# Design review: a nanobody against a Bacillota RNA-binding protein

The target was an RNA-binding protein from Bacillota, or possibly one domain of it.

Target sequence: MCEANAYLLKNEKEELLMERVDRVVPQNGEIYLESIWGQRKTIAARIKELNLVDHRIILEPTQEGSI

Starting nanobody, numbered sequentially along the chain: QVQLQESGGGSVQAGGSLRLSCVASGSTSSILIMDWYRQAPGKQRELVAGIFRGGGTIYGDFVKGRFTISRDNAKNTVYLQMDSLKPEDTAVYYCAALARIDPYDNIEYWGHGTQVTVSS

Structure prediction before any mutation:
């Protein structure tokens, strides 16, 4: 499968944000995610890691999105 | 609260063109994306095109350069120029907006939809 689950790194823990993401569009300081089912989210984060073997996308908050 | 109003739908012959408009009103400063989705009878809703606050665009794979999304920020209006229309493009086209609630939560707003019918 080409899809991956997206996680947000929050307080040094990975929190599941969206399952089976098939579209990721970075936008300066933000990132758009879309699942295979059409669920979507744009958040103040950037890609920290793409784990292709485990089908995981790890996001971290940007300066504007610091919690 | 954001309200979305579509216009510009109608009937056209294959090979023709239509231009859809979507006007946003209300709390529009929180909008991150405005976009178009479509749904044909018996099919799942699919992304047609989207335009981000910063001007970037995305398109569904089926578009293949035939449609162009654009925005007039002064009018809070997004346009979908649809060229080289095919009968397969027959659907209800919905305007949608994704708005920020906090740094990583969003809310979706949807218009009522406008019918596009392409006859062979």
């Amino acid at each position: 499968m080409c899809e991956a689950n997206a996680y947000l790194l929050k307080n040094e823990k990975e929190e599941l944000l969206m399952e089976r993401v098939d579209r990721v569009v970075p936008q300066n300081g933000e990132i758009y995610l879309e699942s295979i089912w059409g669920q979507r989210k744009t958040i103040a984060a950037r890609i920290k890691e793409l784990n292709l073997v485990d089908h995981r996308i790890i996001l971290e908050p940007t300066q504007e999105g610091s919690i | 609260q954001v309200q979305l109003q579509e216009s510009g739908g109608g009937s056209v012959q294959a090979g023709g063109s239509l231009r859809l408009s979507c006007v946003a009103s209300g709390s529009t400063s929180s909008i991150l994306i405005m976009d178009w989705y479509r749904q044909a009878p018996g099919k799942q809703r699919e992304l047609v095109a989207g335009i981000f606050r910063g001007g970037g665009t995305i398109y569904g794979d089926f578009v293949k350069g035939r449609f162009t999304i654009s925005r007039d920020n002064a009018k809070n209006t997004v346009y979908l120029q649809m060229d080289s229309l095919k009968p397969e493009d027959t659907a209800v086209y919905y305007c949608a907006a994704l708005a920020r609630i906090d740094p990583y939560d969003n809310i979706e707003y949807w218009g009522h939809g406008t019918q596009v019918t392409v006859s062979s």

Every structure and every effect on binding described here was predicted by computation, not measured.

## Design 1: L32Y and I58A

In the starting nanobody, which served as the first reference, L32 in CDR1 touched target T42, and I58 in CDR2 lay against target V25 and Y32. The two swaps together were predicted to impair binding. The variant could not be placed reliably, so neither the added bulk at 32 nor the lost bulk at 58 could be blamed.

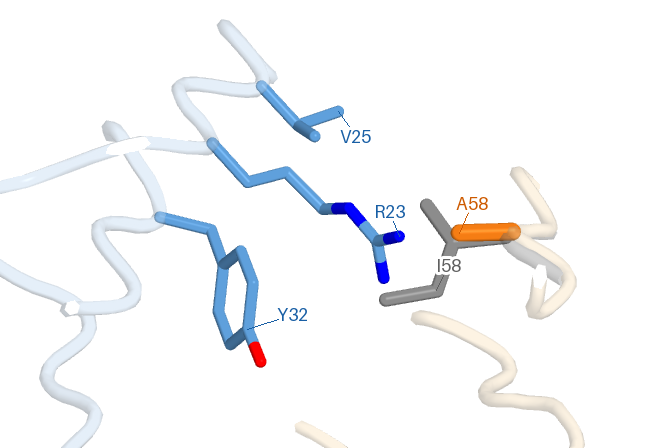
I58A laid onto the reference pose, with the old side chain gray, the new one orange, and target R23, V25 and Y32 blue. Each close-up shows one of several predicted models, with close polar atoms joined by dashes; a bond that most other predictions lack is treated as absent in the text.

## Design 2: I33S and A96P

Binder I33 in CDR1 rested on target Y32, while A96 in CDR3 only grazed target R40. The prediction was for impaired binding, with no dependable pose. Serine may have given up a hydrophobic contact, or proline may have strained the base of CDR3.

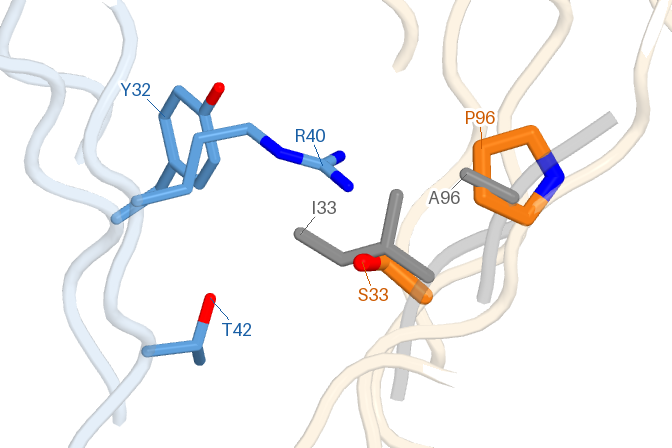
I33S and A96P, with target Y32, R40 and T42.

## Design 3: L98Y and P103G

Both swaps fell in CDR3, where L98 touched target K41 and P103 shared a backbone hydrogen bond with target A44. This pair was predicted to impair binding. Its contacts were uncertain, though a crowded tyrosine or a loop loosened by glycine would be plausible causes.

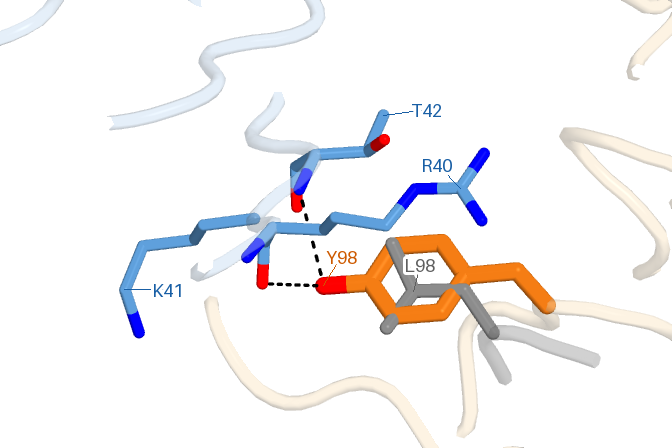
L98Y, with target R40, K41 and T42.

## Design 4: D35W and Y104W

Binder D35 in CDR1 formed a salt bridge with target R40, and Y104 in CDR3 lay against target L8 and K10. Installing both tryptophans impaired predicted binding and left the pose unresolved. Removing the charge that paired with R40 was a likely cost, but the larger ring at 104 may also have mattered.

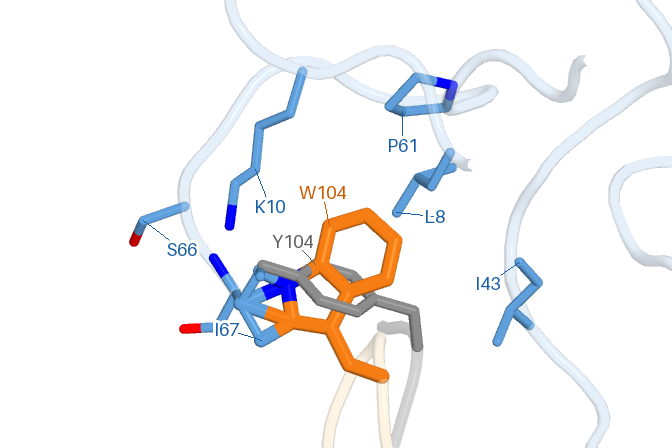
Y104W, with target residues including L8, K10, I43 and P61.

## Design 5: I58W and P103W

Binder I58 covered target V25 and Y32, while P103 met target A44 backbone to backbone. The two swaps were predicted to improve binding, and this design became the reference.

W58 kept the old contacts and also reached target R23. W103 preserved the bond to A44 and added packing against target L8, I43, P61 and G65. Elsewhere, binder I33 gained contact with target T42, binder L47 met target R23, and binder G56 made a backbone hydrogen bond to target Q27. The salt bridge from binder D105 to target K41 was lost. The broad indole rings probably buried more of the target's strand surface, although this design alone could not divide the credit between them.

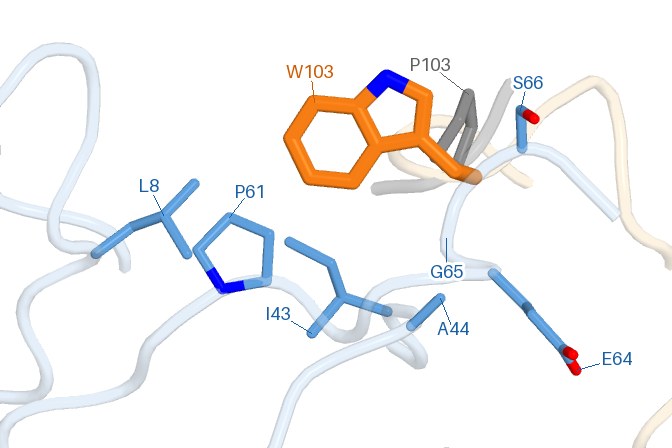
P103W, with target residues including L8, I43, A44, P61 and G65.

## Design 6: N106Y

In the new reference, N106 in CDR3 formed hydrogen bonds with target T42, including its backbone. Tyrosine was predicted to impair binding severely. No trustworthy pose emerged, but a long aromatic side chain probably could not reproduce the bonds that a short amide made so close to the strand.

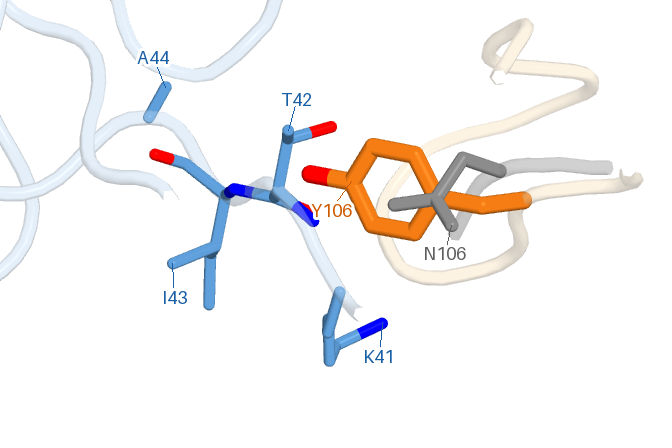
N106Y laid onto the reference pose, with target K41, T42, I43 and A44.

## Design 7: F52R and Y104T

Binder F52 in CDR2 sat on target V25, Q27 and Y32. Binder Y104 now touched target L8, L17, K41 and I43, with a backbone hydrogen bond to K41. Predicted binding was greatly impaired, and the new contacts could not be assigned. Each swap removed an aromatic ring from a partly hydrophobic patch, so either could have been responsible.

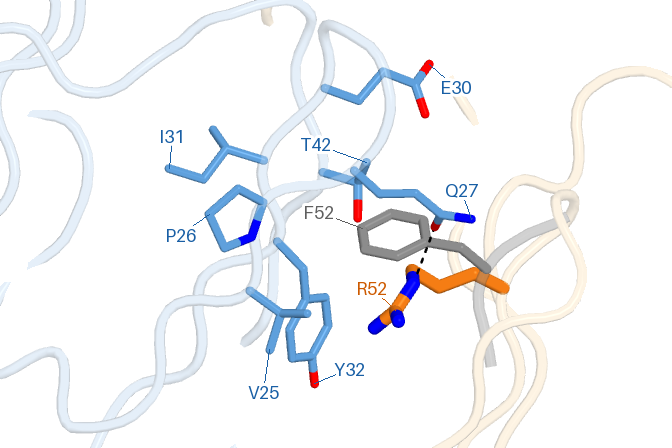
F52R, with target residues including V25, Q27, E30 and Y32.

## Design 8: W103P

This swap restored the starting proline while keeping W58. Binder W103 had packed against target L8, I43, P61 and G65 and bonded to the backbone of A44. The reversal was predicted to impair binding. Although the pose was uncertain, the single change suggested that W103 contributed in its own right, probably through packing beyond proline's reach.

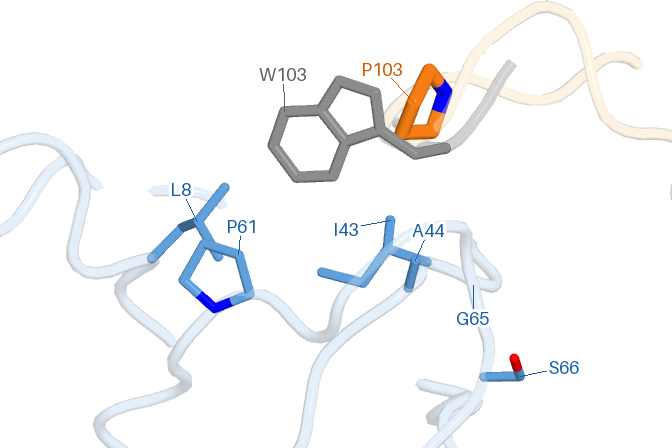
W103P, with target residues including L8, I43, A44 and P61.

## Design 9: F52I

Binder F52, which touched target V25, Q27 and Y32, was exchanged for a smaller, branched hydrophobic residue. The swap was predicted to improve binding greatly, and the design became the reference, carrying I52, W58 and W103.

I52 stayed on target V25 and Q27 but no longer reached Y32. Binder L32 gained contact with target Q27, binder R100 packed against target E30, and binder R53 formed the salt bridge with E30 also seen in the starting design. The contacts that binder I33, L47 and G56 had gained in design 5 disappeared. Removing the ring may have let the neighboring loops settle around target Q27 and E30, which would explain a benefit from a residue that itself touched less.

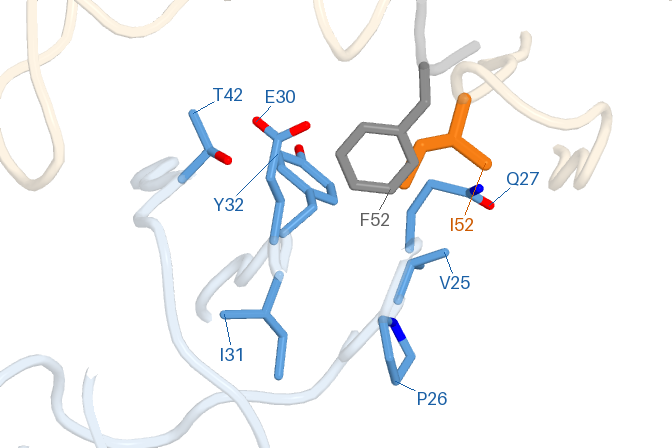
F52I, with target residues including V25, Q27, E30 and Y32.

## Design 10: W103P

Proline returned to position 103, this time alongside I52. In the reference, W103 lay against target L8, P61 and Q63 and kept its backbone bond with A44. A large impairment of binding was predicted, with no reliable placement. As in design 8, the likely cost was the loss of the indole's packing around target L8 and P61.

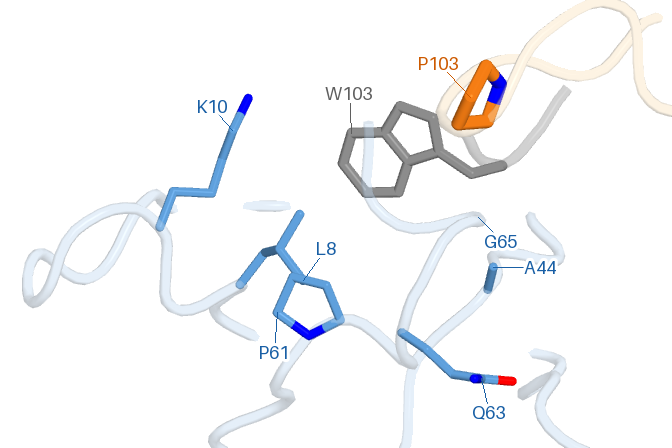
W103P, with target residues including L8, A44, P61 and Q63.

## Design 11: D102P

Binder D102 in CDR3 had no persistent contact with the target. Proline there was predicted to impair binding sharply. The pose was unresolved, and direct contacts did not explain the result. Proline restricts the backbone and may have distorted the loop that presented W103 and Y104.

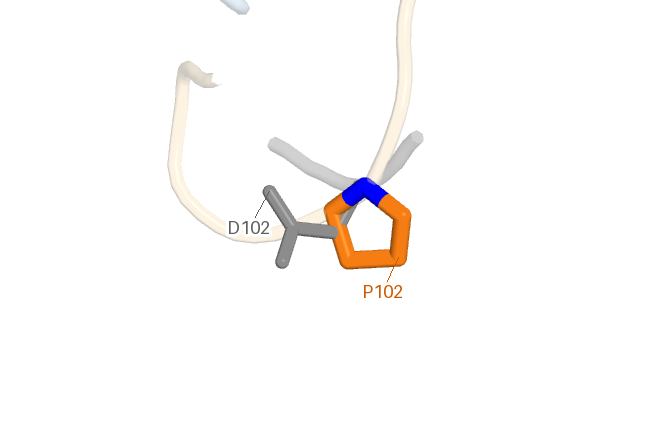
D102P laid onto the reference pose, with no target residue near enough to be drawn.

## Design 12: D35W and Y104Q

Binder D35 paired with target R40, while Y104 touched target L8, L17, K41 and I43 and made a backbone hydrogen bond to K41. Together the swaps greatly impaired predicted binding, leaving no credible pose. Both designs containing D35W had fared poorly, but both also changed Y104, so the value of the salt bridge was never isolated.

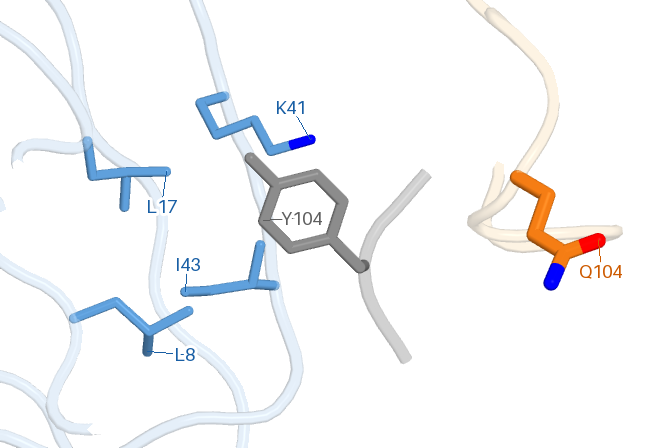
Y104Q laid onto the reference pose, with target L8, L17, K41 and I43.

## Design 13: G54H and N106W

Binder G54 in CDR2 only brushed target Q27. Binder N106 rested on target K41 and T42 and hydrogen-bonded to the T42 backbone. The pair was predicted to impair binding severely, and its contacts remained unknown. A ring at 106 may have failed as in design 6, though replacing a flexible loop glycine could have added to the cost.

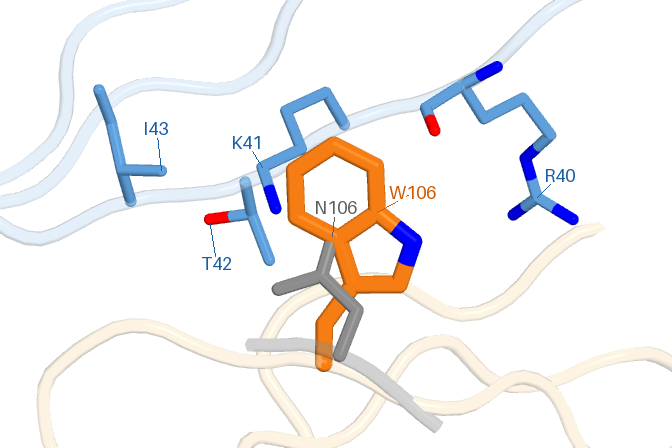
N106W laid onto the reference pose, with target R40, K41, T42 and I43.

## Design 14: I33T and I52V

These swaps shortened two binder isoleucines: I33, on target Y32, and I52, on target V25 and Q27. The prediction was for greatly impaired binding, without a dependable pose. The shorter side chains may have left gaps over this patch, and threonine also added polarity, but the two effects could not be separated.

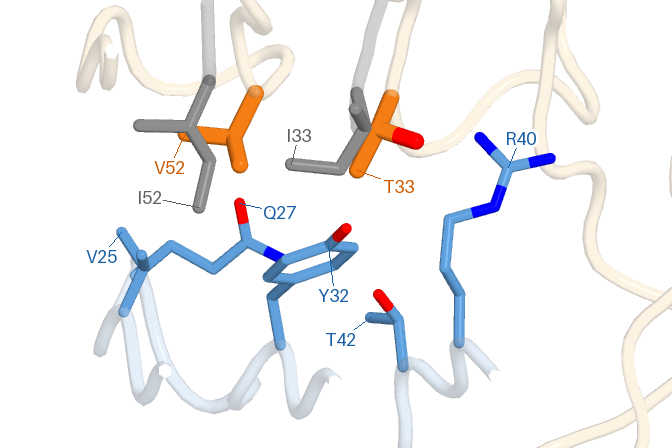
I52V and I33T, with target V25, Q27, Y32, R40 and T42.

## Design 15: N106L

Leucine replaced binder N106, which touched target K41 and T42 and bonded to the T42 backbone. This swap was predicted to impair binding strongly, and the variant could not be positioned with confidence. Leucine is close to asparagine in size but has no side-chain hydrogen bonding. Loss of the amide therefore fitted all three replacements at 106 better than bulk alone did.

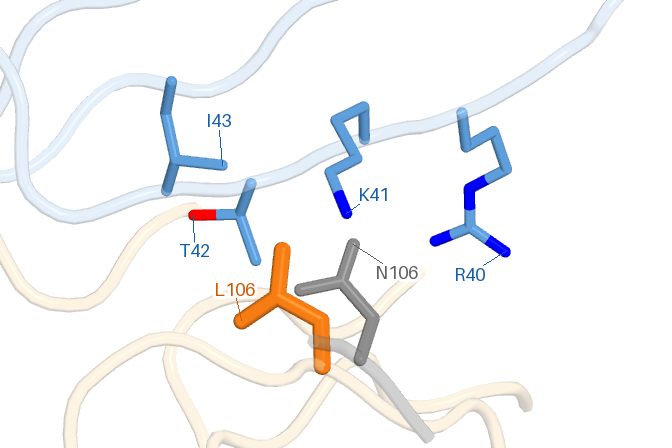
N106L laid onto the reference pose, with target R40, K41, T42 and I43.

## Design 16: W58I

The starting isoleucine replaced binder W58, which spanned target R23, V25 and Y32. Predicted binding was greatly impaired. No reliable contacts were available, but this single reversal supported a separate contribution from W58, probably because its flat ring could cover V25 and Y32 while extending to R23.

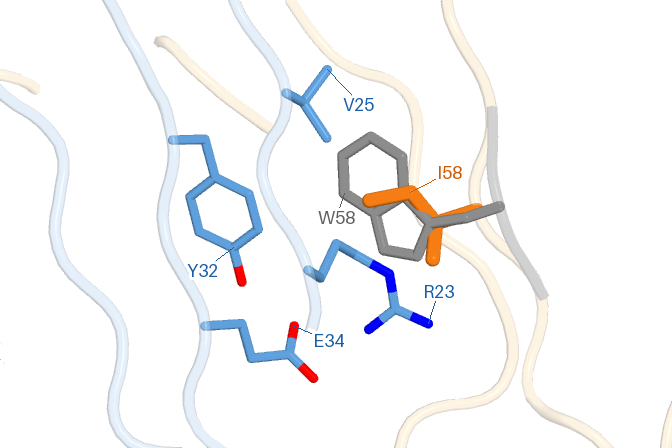
W58I laid onto the reference pose, with target R23, V25, Y32 and E34.

## The final design and what the target wants

The best design overall was design 9, which carried F52I, I58W and P103W. It was predicted to improve binding greatly over the starting nanobody, with moderate confidence in the modelled interface.

Final sequence: QVQLQESGGGSVQAGGSLRLSCVASGSTSSILIMDWYRQAPGKQRELVAGIIRGGGTWYGDFVKGRFTISRDNAKNTVYLQMDSLKPEDTAVYYCAALARIDWYDNIEYWGHGTQVTVSS

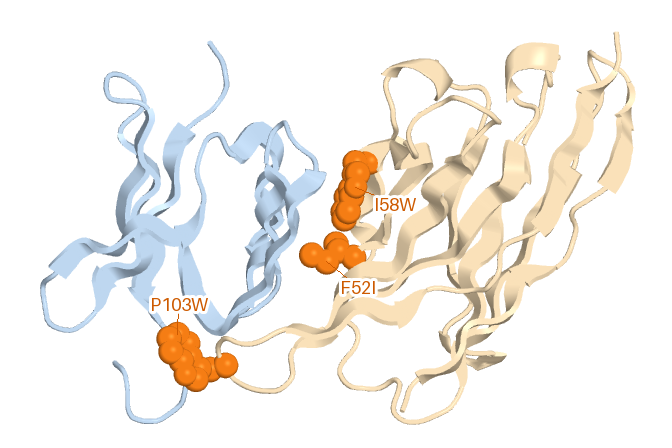
The whole final complex, with the target pale blue, the binder pale orange, and side chains that differ from the start as orange spheres.

The predictions favored hydrophobic coverage of two patches on the target's strands. Around target V25 and Y32, they preferred tryptophan at binder 58 and isoleucine over phenylalanine at 52, with I33 alongside. Around target L8, they preferred tryptophan at binder 103, which reached target P61 and bonded to the A44 backbone, while binder Y104 covered target L17 and I43. Single swaps supported the choices at 52, 58 and 103, whereas I33 and Y104 were changed only in pairs.

Between these patches, the predictions favored the small amide of binder N106 against the backbone of target T42. The final model also matched charges, pairing binder D35 and E108 with target R40, and binder R53 and R100 with target E30. Binder Y37 hydrogen-bonded to R40, and binder L32 and L98 packed around target T42. These contacts looked worth keeping, though none was tested alone.

The predictions argued against aromatic or aliphatic replacements for N106, proline at 102 or 103, and a return to isoleucine at 58. Paired swaps gave less certain warnings against removing the charge at 35 or putting polar side chains in place of I33, the hydrophobic residue at 52, or the ring at 104.